Editing a minibinder against Streptomyces XerC

The target is XerC from Streptomyces, a site-specific tyrosine recombinase. Its sequence, which may represent a single domain, is: MTIEPVTEPGSWGALRVPRARVVPLSAPPASYTAAVERYLTGAGIAKSSARIYRISLTTWGWMLAGEPAPTGPARRGAKPPVFPVPAIDDPALPEVLAELAAARADETDADTVNRELSIARKAIGWWQRQGWIVGDPTIGIERRPAPPDRTKALAEKGCR

The site is largely helical and rich in charged side chains. The starting binder, 64 residues long, is: QSKLEEFKEFMKEELKEFEEDMEEMIEEYKKTGDPEVKELIKYNVKFFIKFMKESWEEFKKENQ

Predicted complex (target, then binder):
Amino acid sequence: MTIEPVTEPGSWGALRVPRARVVPLSAPPASYTAAVERYLTGAGIAKSSARIYRISLTTWGWMLAGEPAPTGPARRGAKPPVFPVPAIDDPALPEVLAELAAARADETDADTVNRELSIARKAIGWWQRQGWIVGDPTIGIERRPAPPDRTKALAEKGCR
Amino acid sequence: QSKLEEFKEFMKEELKEFEEDMEEMIEEYKKTGDPEVKELIKYNVKFFIKFMKESWEEFKKENQ
Repeated sequence: MTIEPVTEPGSWGALRVPRARVVPLSAPPASYTAAVERYLTGAGIAKSSARIYRISLTTWGWMLAGEPAPTGPARRGAKPPVFPVPAIDDPALPEVLAELAAARADETDADTVNRELSIARKAIGWWQRQGWIVGDPTIGIERRPAPPDRTKALAEKGCR
Repeated sequence: QSKLEEFKEFMKEELKEFEEDMEEMIEEYKKTGDPEVKELIKYNVKFFIKFMKESWEEFKKENQ
């Protein structure tokens, strides 16, 4: 009988190579929800802030699965879609996320969307440092200008 | 017990949780002065206000 293909080549080589210093190796979590919890604990998010971070990152979880977040009481019992962490690097996601974020921005204000984007990018950066993902699916989403004094927005720098 | 009373109890529990979160976040902001925590407080308030409005609209639809 020929050799068994069950002994897979280690896909961990690049991820298991430590830096030159004392950097603990991190195992990738099994799901997006687990990755969120690993971020909240591992990045030292203050306990007082963790709930709202989790809410925001769970909203992103539905959008990463290609759907809008549930609203109102339906949100209380809803589970985020289950998907593996490497799915975050799917090259189709930047366009999907940009469309969903734009639709969400039509339903809420710029400060809210910008805050959600900041939270997502902090978590994504932390996951990249763990070696669990390489890309950023929010790359196509631009921050919106702060909602300002409207007269200042027109006159600013615009001496032009 | 009426459907309205059940809704009020649901919202009372939600408000209690929100107030506890807000107290913790405000204390963190007082301790650190971190402007990021201030922005999270504002985000949490907007989220909760939207949640209350959505909950009320759904209640009205279901109890026409």

Target residues I52, Y53, I55 and I119 offer nonpolar surface among the basic R51, R75, R76, R115 and K122 and the acidic D109, D111 and E116. The target's T71, G72 and P73 form a further patch.

The binder meets the site with two helices, the second supplying most of the contacts. Each design is made from the best one so far, called the incumbent, and compared with it. All structures and outcomes here are computed predictions, and none has been checked by experiment.

Does binding get better or worse with M25L, in the binder's first helix?

Result: Much worse, the prediction says. Methionine rests against target S48, whereas leucine only grazes S48, S49 and I52. Binder L40 picks up target S49, but binder Y43 loses target I119. The branched leucine may fit here less well than the flexible methionine. The starting design remains the incumbent.

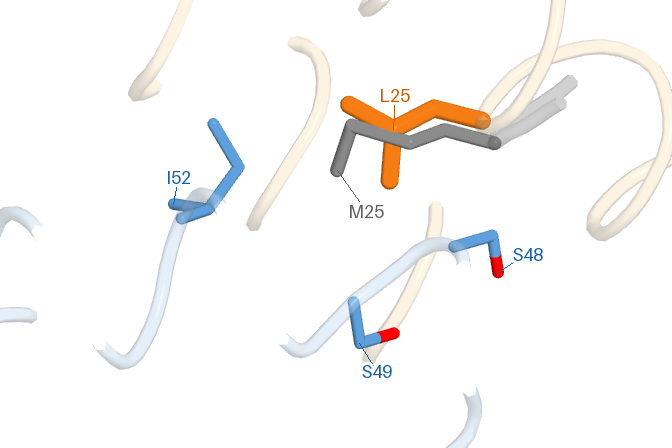
M25L beside target S48, S49 and I52, with the old side chain in gray, the new one in orange and target residues in blue. Only one of the repeated predictions is pictured each time, with dashes for its possible hydrogen bonds; the description keeps to bonds found in a majority of the models.

Should the design with D21S, F47D and E58Q be considered a gain in binding?

Result: Yes, it is predicted to gain binding. In the second helix, position 47 trades phenylalanine's contact with target I55 for an aspartate that touches I52 and forms a salt bridge with R75. Binder Q58 settles against target P73, while S21 gives up the salt bridge to target R51 and binder L40 leaves target I52. An acid plausibly suits the neighborhood of R75, though no edit can take the credit alone. All three carry forward in the new incumbent.

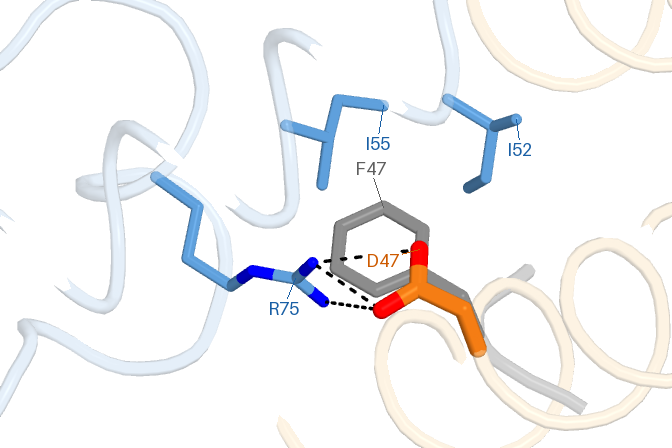
F47D with target I52, I55 and R75.

Does E39D, in the second helix, disrupt the binder's association with the target?

Result: No, modelled association is about the same. Glutamate lies against target R115, and the shorter aspartate forms a salt bridge with it. Binder E36 also gains a hydrogen bond to target Y53. Either acid seems to suit this arginine, and the incumbent keeps E39.

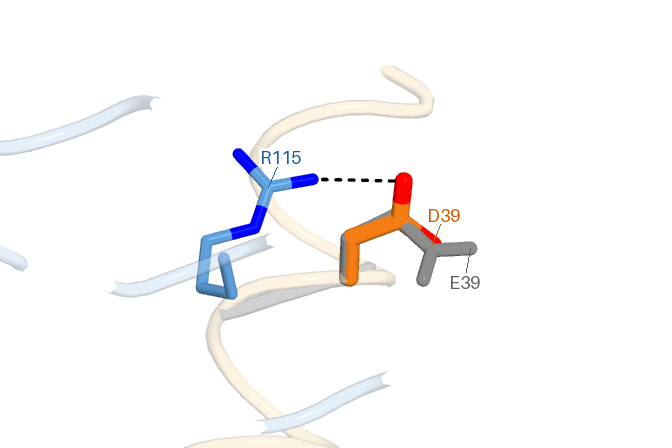
E39D beside target R115.

Is binding better or worse with M25L, E36R and K46R together?

Result: Worse, by prediction. Binder E36 pairs with target K122, and arginine turns that attraction into a meeting of positive charges. Binder R46 keeps the salt bridges to target D109 and D111, and L25 touches target S48 and I52, but binder Y43 loses target S56 and I119. The charge reversal is a reasonable suspect, as is M25L, which already fares badly alone.

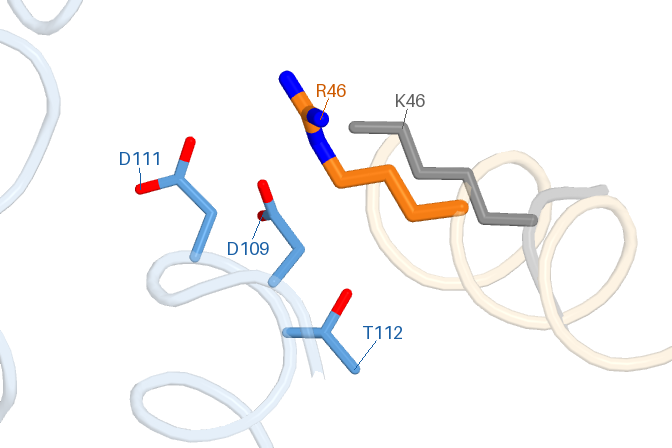
K46R with target D109, D111 and T112.

Do E24H, Y43H and D47E add up to a gain in binding?

Result: No, a large loss is predicted, and the binder cannot be placed reliably. In the incumbent, Y43 nestles among target I52, S56, T112, R115, E116 and I119, hydrogen bonding to S56 and E116. Binder E24 touches target S48, and D47 pairs with target R75. Histidine may be too small to do the tyrosine's job, but this design cannot separate the three edits.

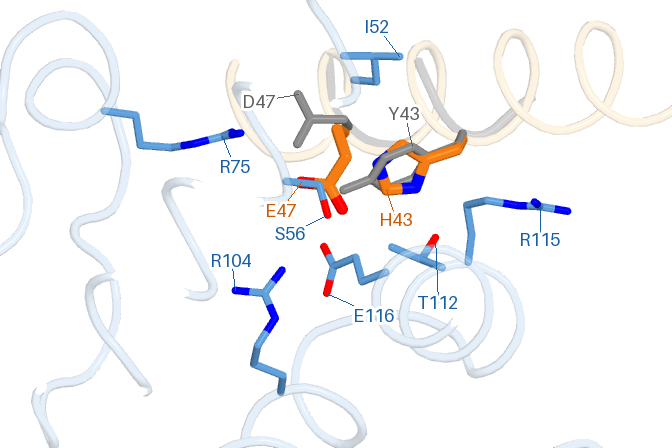
Y43H and D47E laid onto the incumbent's pose, near target I52, S56, R75 and E116.

Does E28P, in the first helix, disrupt association?

Result: Yes, computed association is severely disrupted. Glutamate only brushes target A46 and S48, and proline still brushes S48. Elsewhere, binder M25 gains target I52, while Y43 loses its hydrogen bond to target S56 and its packing against S56 and I119. Proline lacks the backbone hydrogen that a helix uses for bonding, so a distorted helix may be the cause.

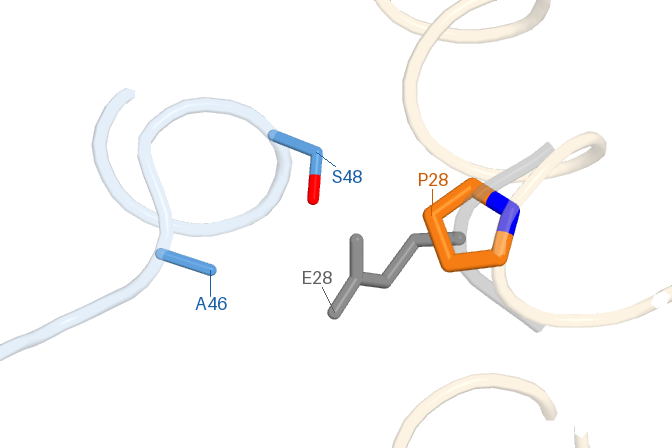
E28P beside target A46 and S48.

Is binding to the target weaker or stronger with M25R?

Result: Far weaker, according to the prediction. Methionine lies against target S48, and with arginine there is no dependable placement to inspect. Together with the leucine outcome, this suggests a spot that prefers a slender, uncharged side chain.

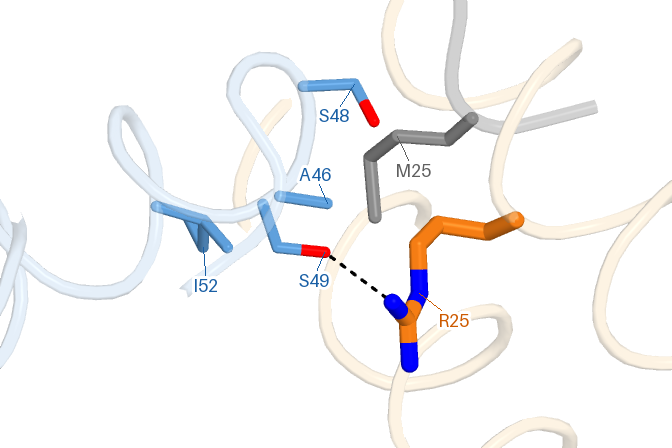
M25R with target A46, S48, S49 and I52.

Should Y43A, D47K and F51L count as a gain in binding?

Result: No, expected binding falls sharply, and the binder's position becomes uncertain. Alanine removes the ring and hydroxyl behind Y43's broad contacts. Lysine puts a positive charge where D47 pairs with target R75, and leucine replaces the ring lying on target G72 and R76. Any of these could contribute.

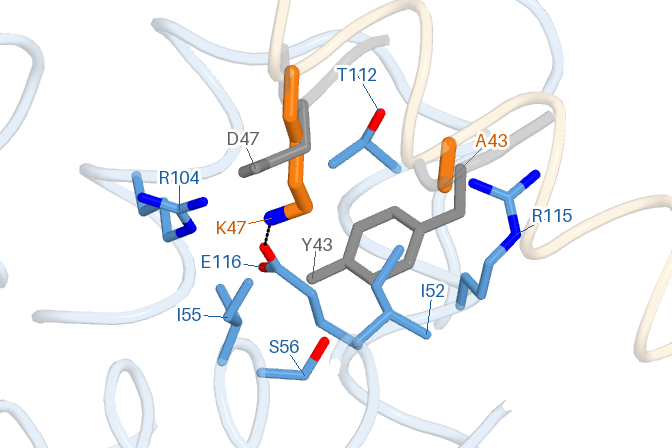
Y43A and D47K with target residues including I52, S56, R115 and E116.

Is association disrupted by E54F, late in the second helix?

Result: Yes, predicted association is much weaker. Glutamate touches target T71 and hydrogen bonds to the backbone of G72. Phenylalanine keeps the T71 contact but cannot make that bond. The binder shifts, and its Y43 loses target S56 and I119, so the backbone bond may help hold the helix in register.

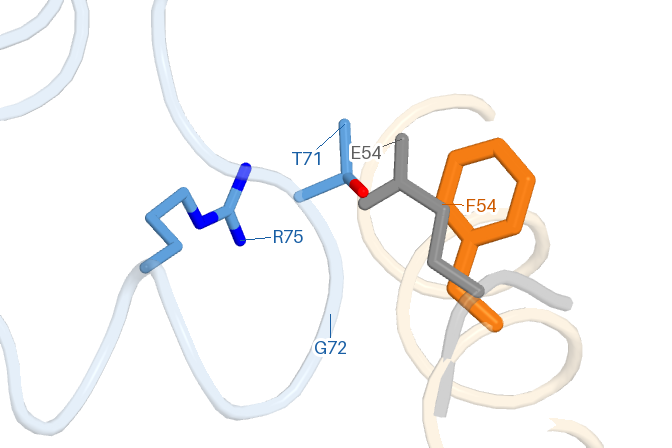
E54F with target T71, G72 and R75.

Does binding improve or worsen with E39V?

Result: It is predicted to worsen greatly. Valine still touches target R115, and binder M25 gains target I52, but Y43 again loses target S56 and I119. Since aspartate is tolerated here, the missing negative charge is a likelier cause than the shorter reach. Valine's branching close to the backbone may also suit this helix poorly.

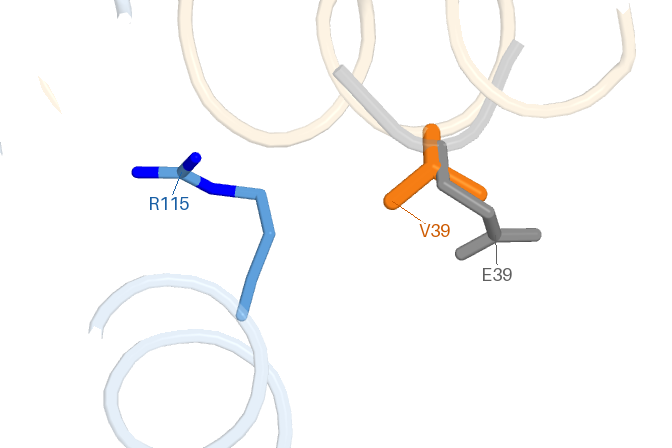
E39V beside target R115.

Is the combination of E17R, E28Q and L40M a gain in binding?

Result: No, computed binding drops steeply, with no trustworthy arrangement of the complex. In the incumbent, E17 forms a salt bridge with target R76, E28 skims target A46 and S48, and L40 leans on target Y53. Arginine at 17 could repel R76, and methionine could fit Y53 differently, but their shares of the loss are unknown.

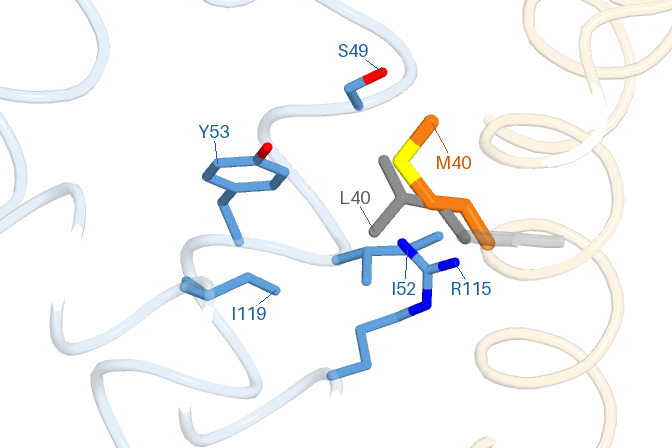
L40M with target S49, I52, Y53, R115 and I119.

Do E36K, L40I and D47K disrupt association?

Result: Yes, modelled association suffers badly, and where the binder sits is unresolved. Lysines replace the acids that pair with target K122 and R75, while isoleucine reshapes the side chain facing target Y53. Two charge reversals opposite basic residues offer a plausible explanation, although L40I may add to it.

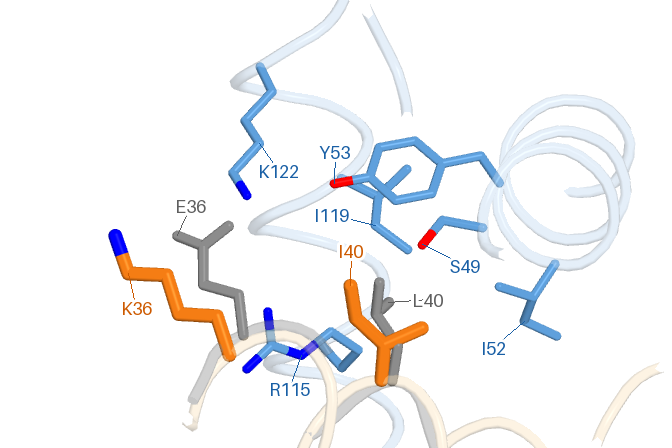
L40I and E36K laid onto the incumbent's pose, near target Y53, R115 and K122.

Is binding stronger or weaker with F10L, E24L and E36Y?

Result: Weaker, as computed. Binder L10 keeps the contacts with target P73 and R76, and L24 keeps target S48, which binder E28 now also lies against. Y36 rests on target K122 and hydrogen bonds to Y53, but the salt bridge is gone. The new contacts may not repay the lost charge pair, though the two leucines cannot be cleared.

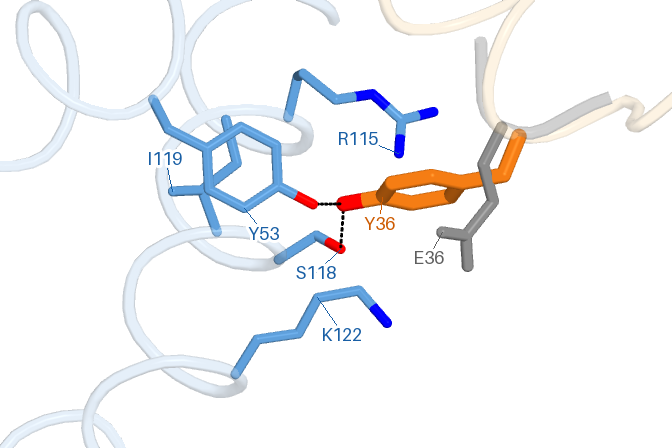
E36Y with target Y53, R115, S118, I119 and K122.

Should E24R, E39L and D47V be considered a gain in binding?

Result: No, the predicted loss is large, and no clear binding arrangement emerges. The edits remove acids that contact target S48, R115 and R75, respectively. Valine might still touch target I52 but cannot form a salt bridge. The binder probably complements the site's arginines less well, although no single edit is isolated.

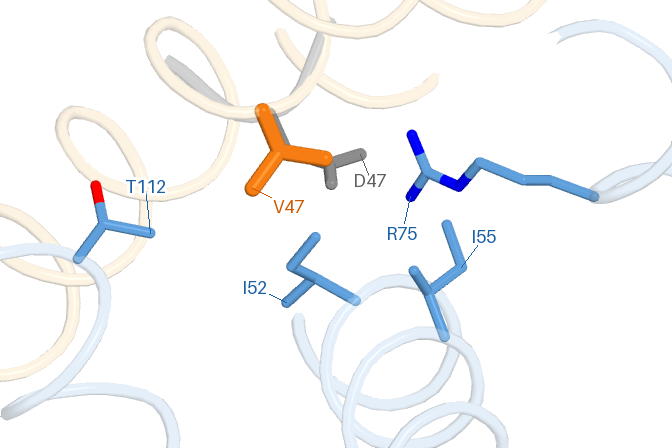
D47V laid onto the incumbent's pose, near target I52, I55, R75 and T112.

Does D47E on its own disrupt association?

Result: No, association is predicted to improve. Aspartate touches target I52 and pairs with R75. Glutamate, one methylene longer, keeps both interactions, lies along R75 and adds a salt bridge to target R76. Binder K50 also no longer sits near the like charge of target R104. The extra reach probably explains the gain, and this design becomes the incumbent. The earlier loss with E24H, Y43H and D47E now points toward one or both histidines.

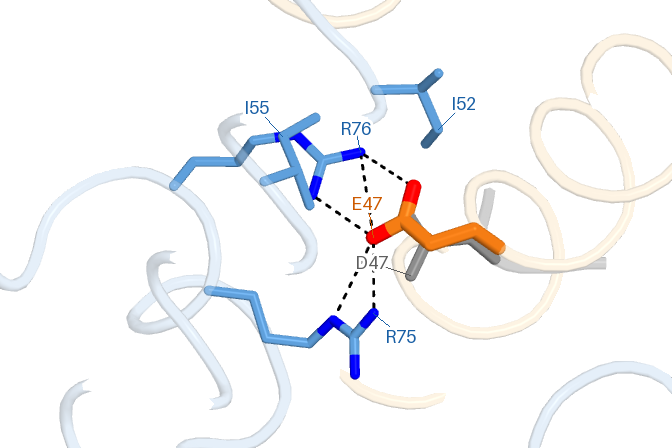
D47E with target I52, I55, R75 and R76.

Does binding get better or worse with K50R, in the second helix?

Result: Neither, as far as the prediction shows. Lysine hydrogen bonds to the backbone of target E107. Arginine instead rests on target T108 and approaches the positive charges of R75 and R104. The new packing may offset these costs. The incumbent keeps K50.

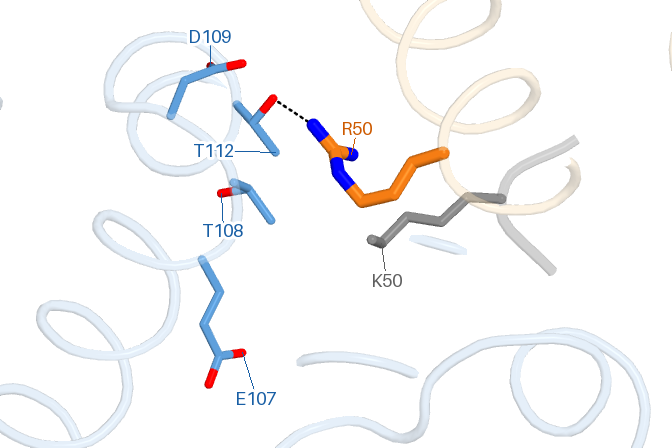
K50R with target E107, T108, D109 and T112.

Should E36T count as a gain in binding?

Result: No, it is expected to bind far less well, and the binder has no reliable placement. In this incumbent, E36 forms salt bridges with both target R115 and K122, which the short, neutral threonine cannot do. Every design that replaces E36 loses ground, and this lone edit supports the inference that its charge and reach matter.

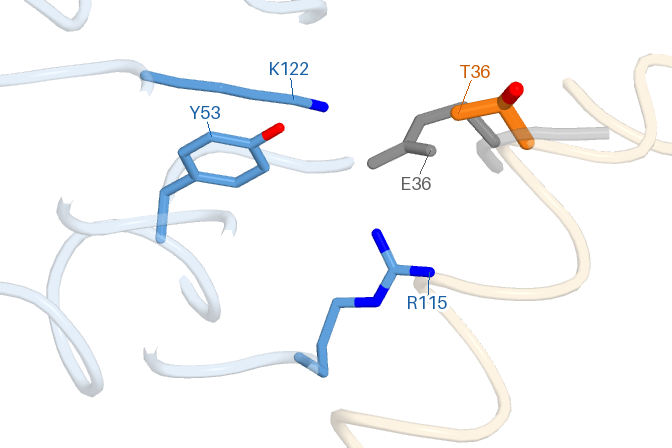
E36T laid onto the incumbent's pose, near target Y53, R115 and K122.

The best design overall carries D21S, F47E (by way of aspartate) and E58Q. It is predicted to bind far better than the start, with a confidently modelled interface in which binder S21 hydrogen bonds to target R51. Its sequence is: QSKLEEFKEFMKEELKEFEESMEEMIEEYKKTGDPEVKELIKYNVKEFIKFMKESWEQFKKENQ

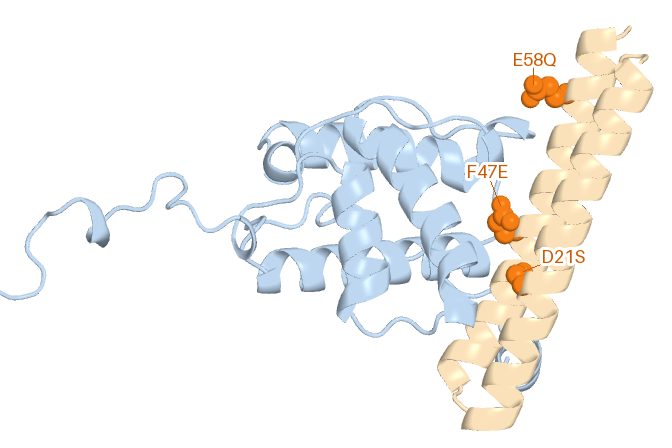
The final complex, with the target in pale blue, the binder in pale orange and side chains that differ from the start as orange spheres.

What does this target want from a binder?

The predictions favor a helix that presents acids to the target's basic residues: glutamate at 36 for R115 and K122, either acid at 39 for R115, and glutamate at 47 for R75 and R76. They also favor keeping binder Y43 seated against target S56, E116 and I119. Several poorer designs loosen that fit, although the tyrosine is never edited alone.

Around these positions, the favored binder has methionine at 25 against target S48 and glutamate at 54 bonded to the backbone of target G72. It keeps a positive charge at 46, opposite target D109 and D111, and accepts lysine or arginine at 50. The predictions argue against removing or reversing the key acids, leucine or arginine at 25, phenylalanine at 54, and proline at 28, even though that position makes little direct contact.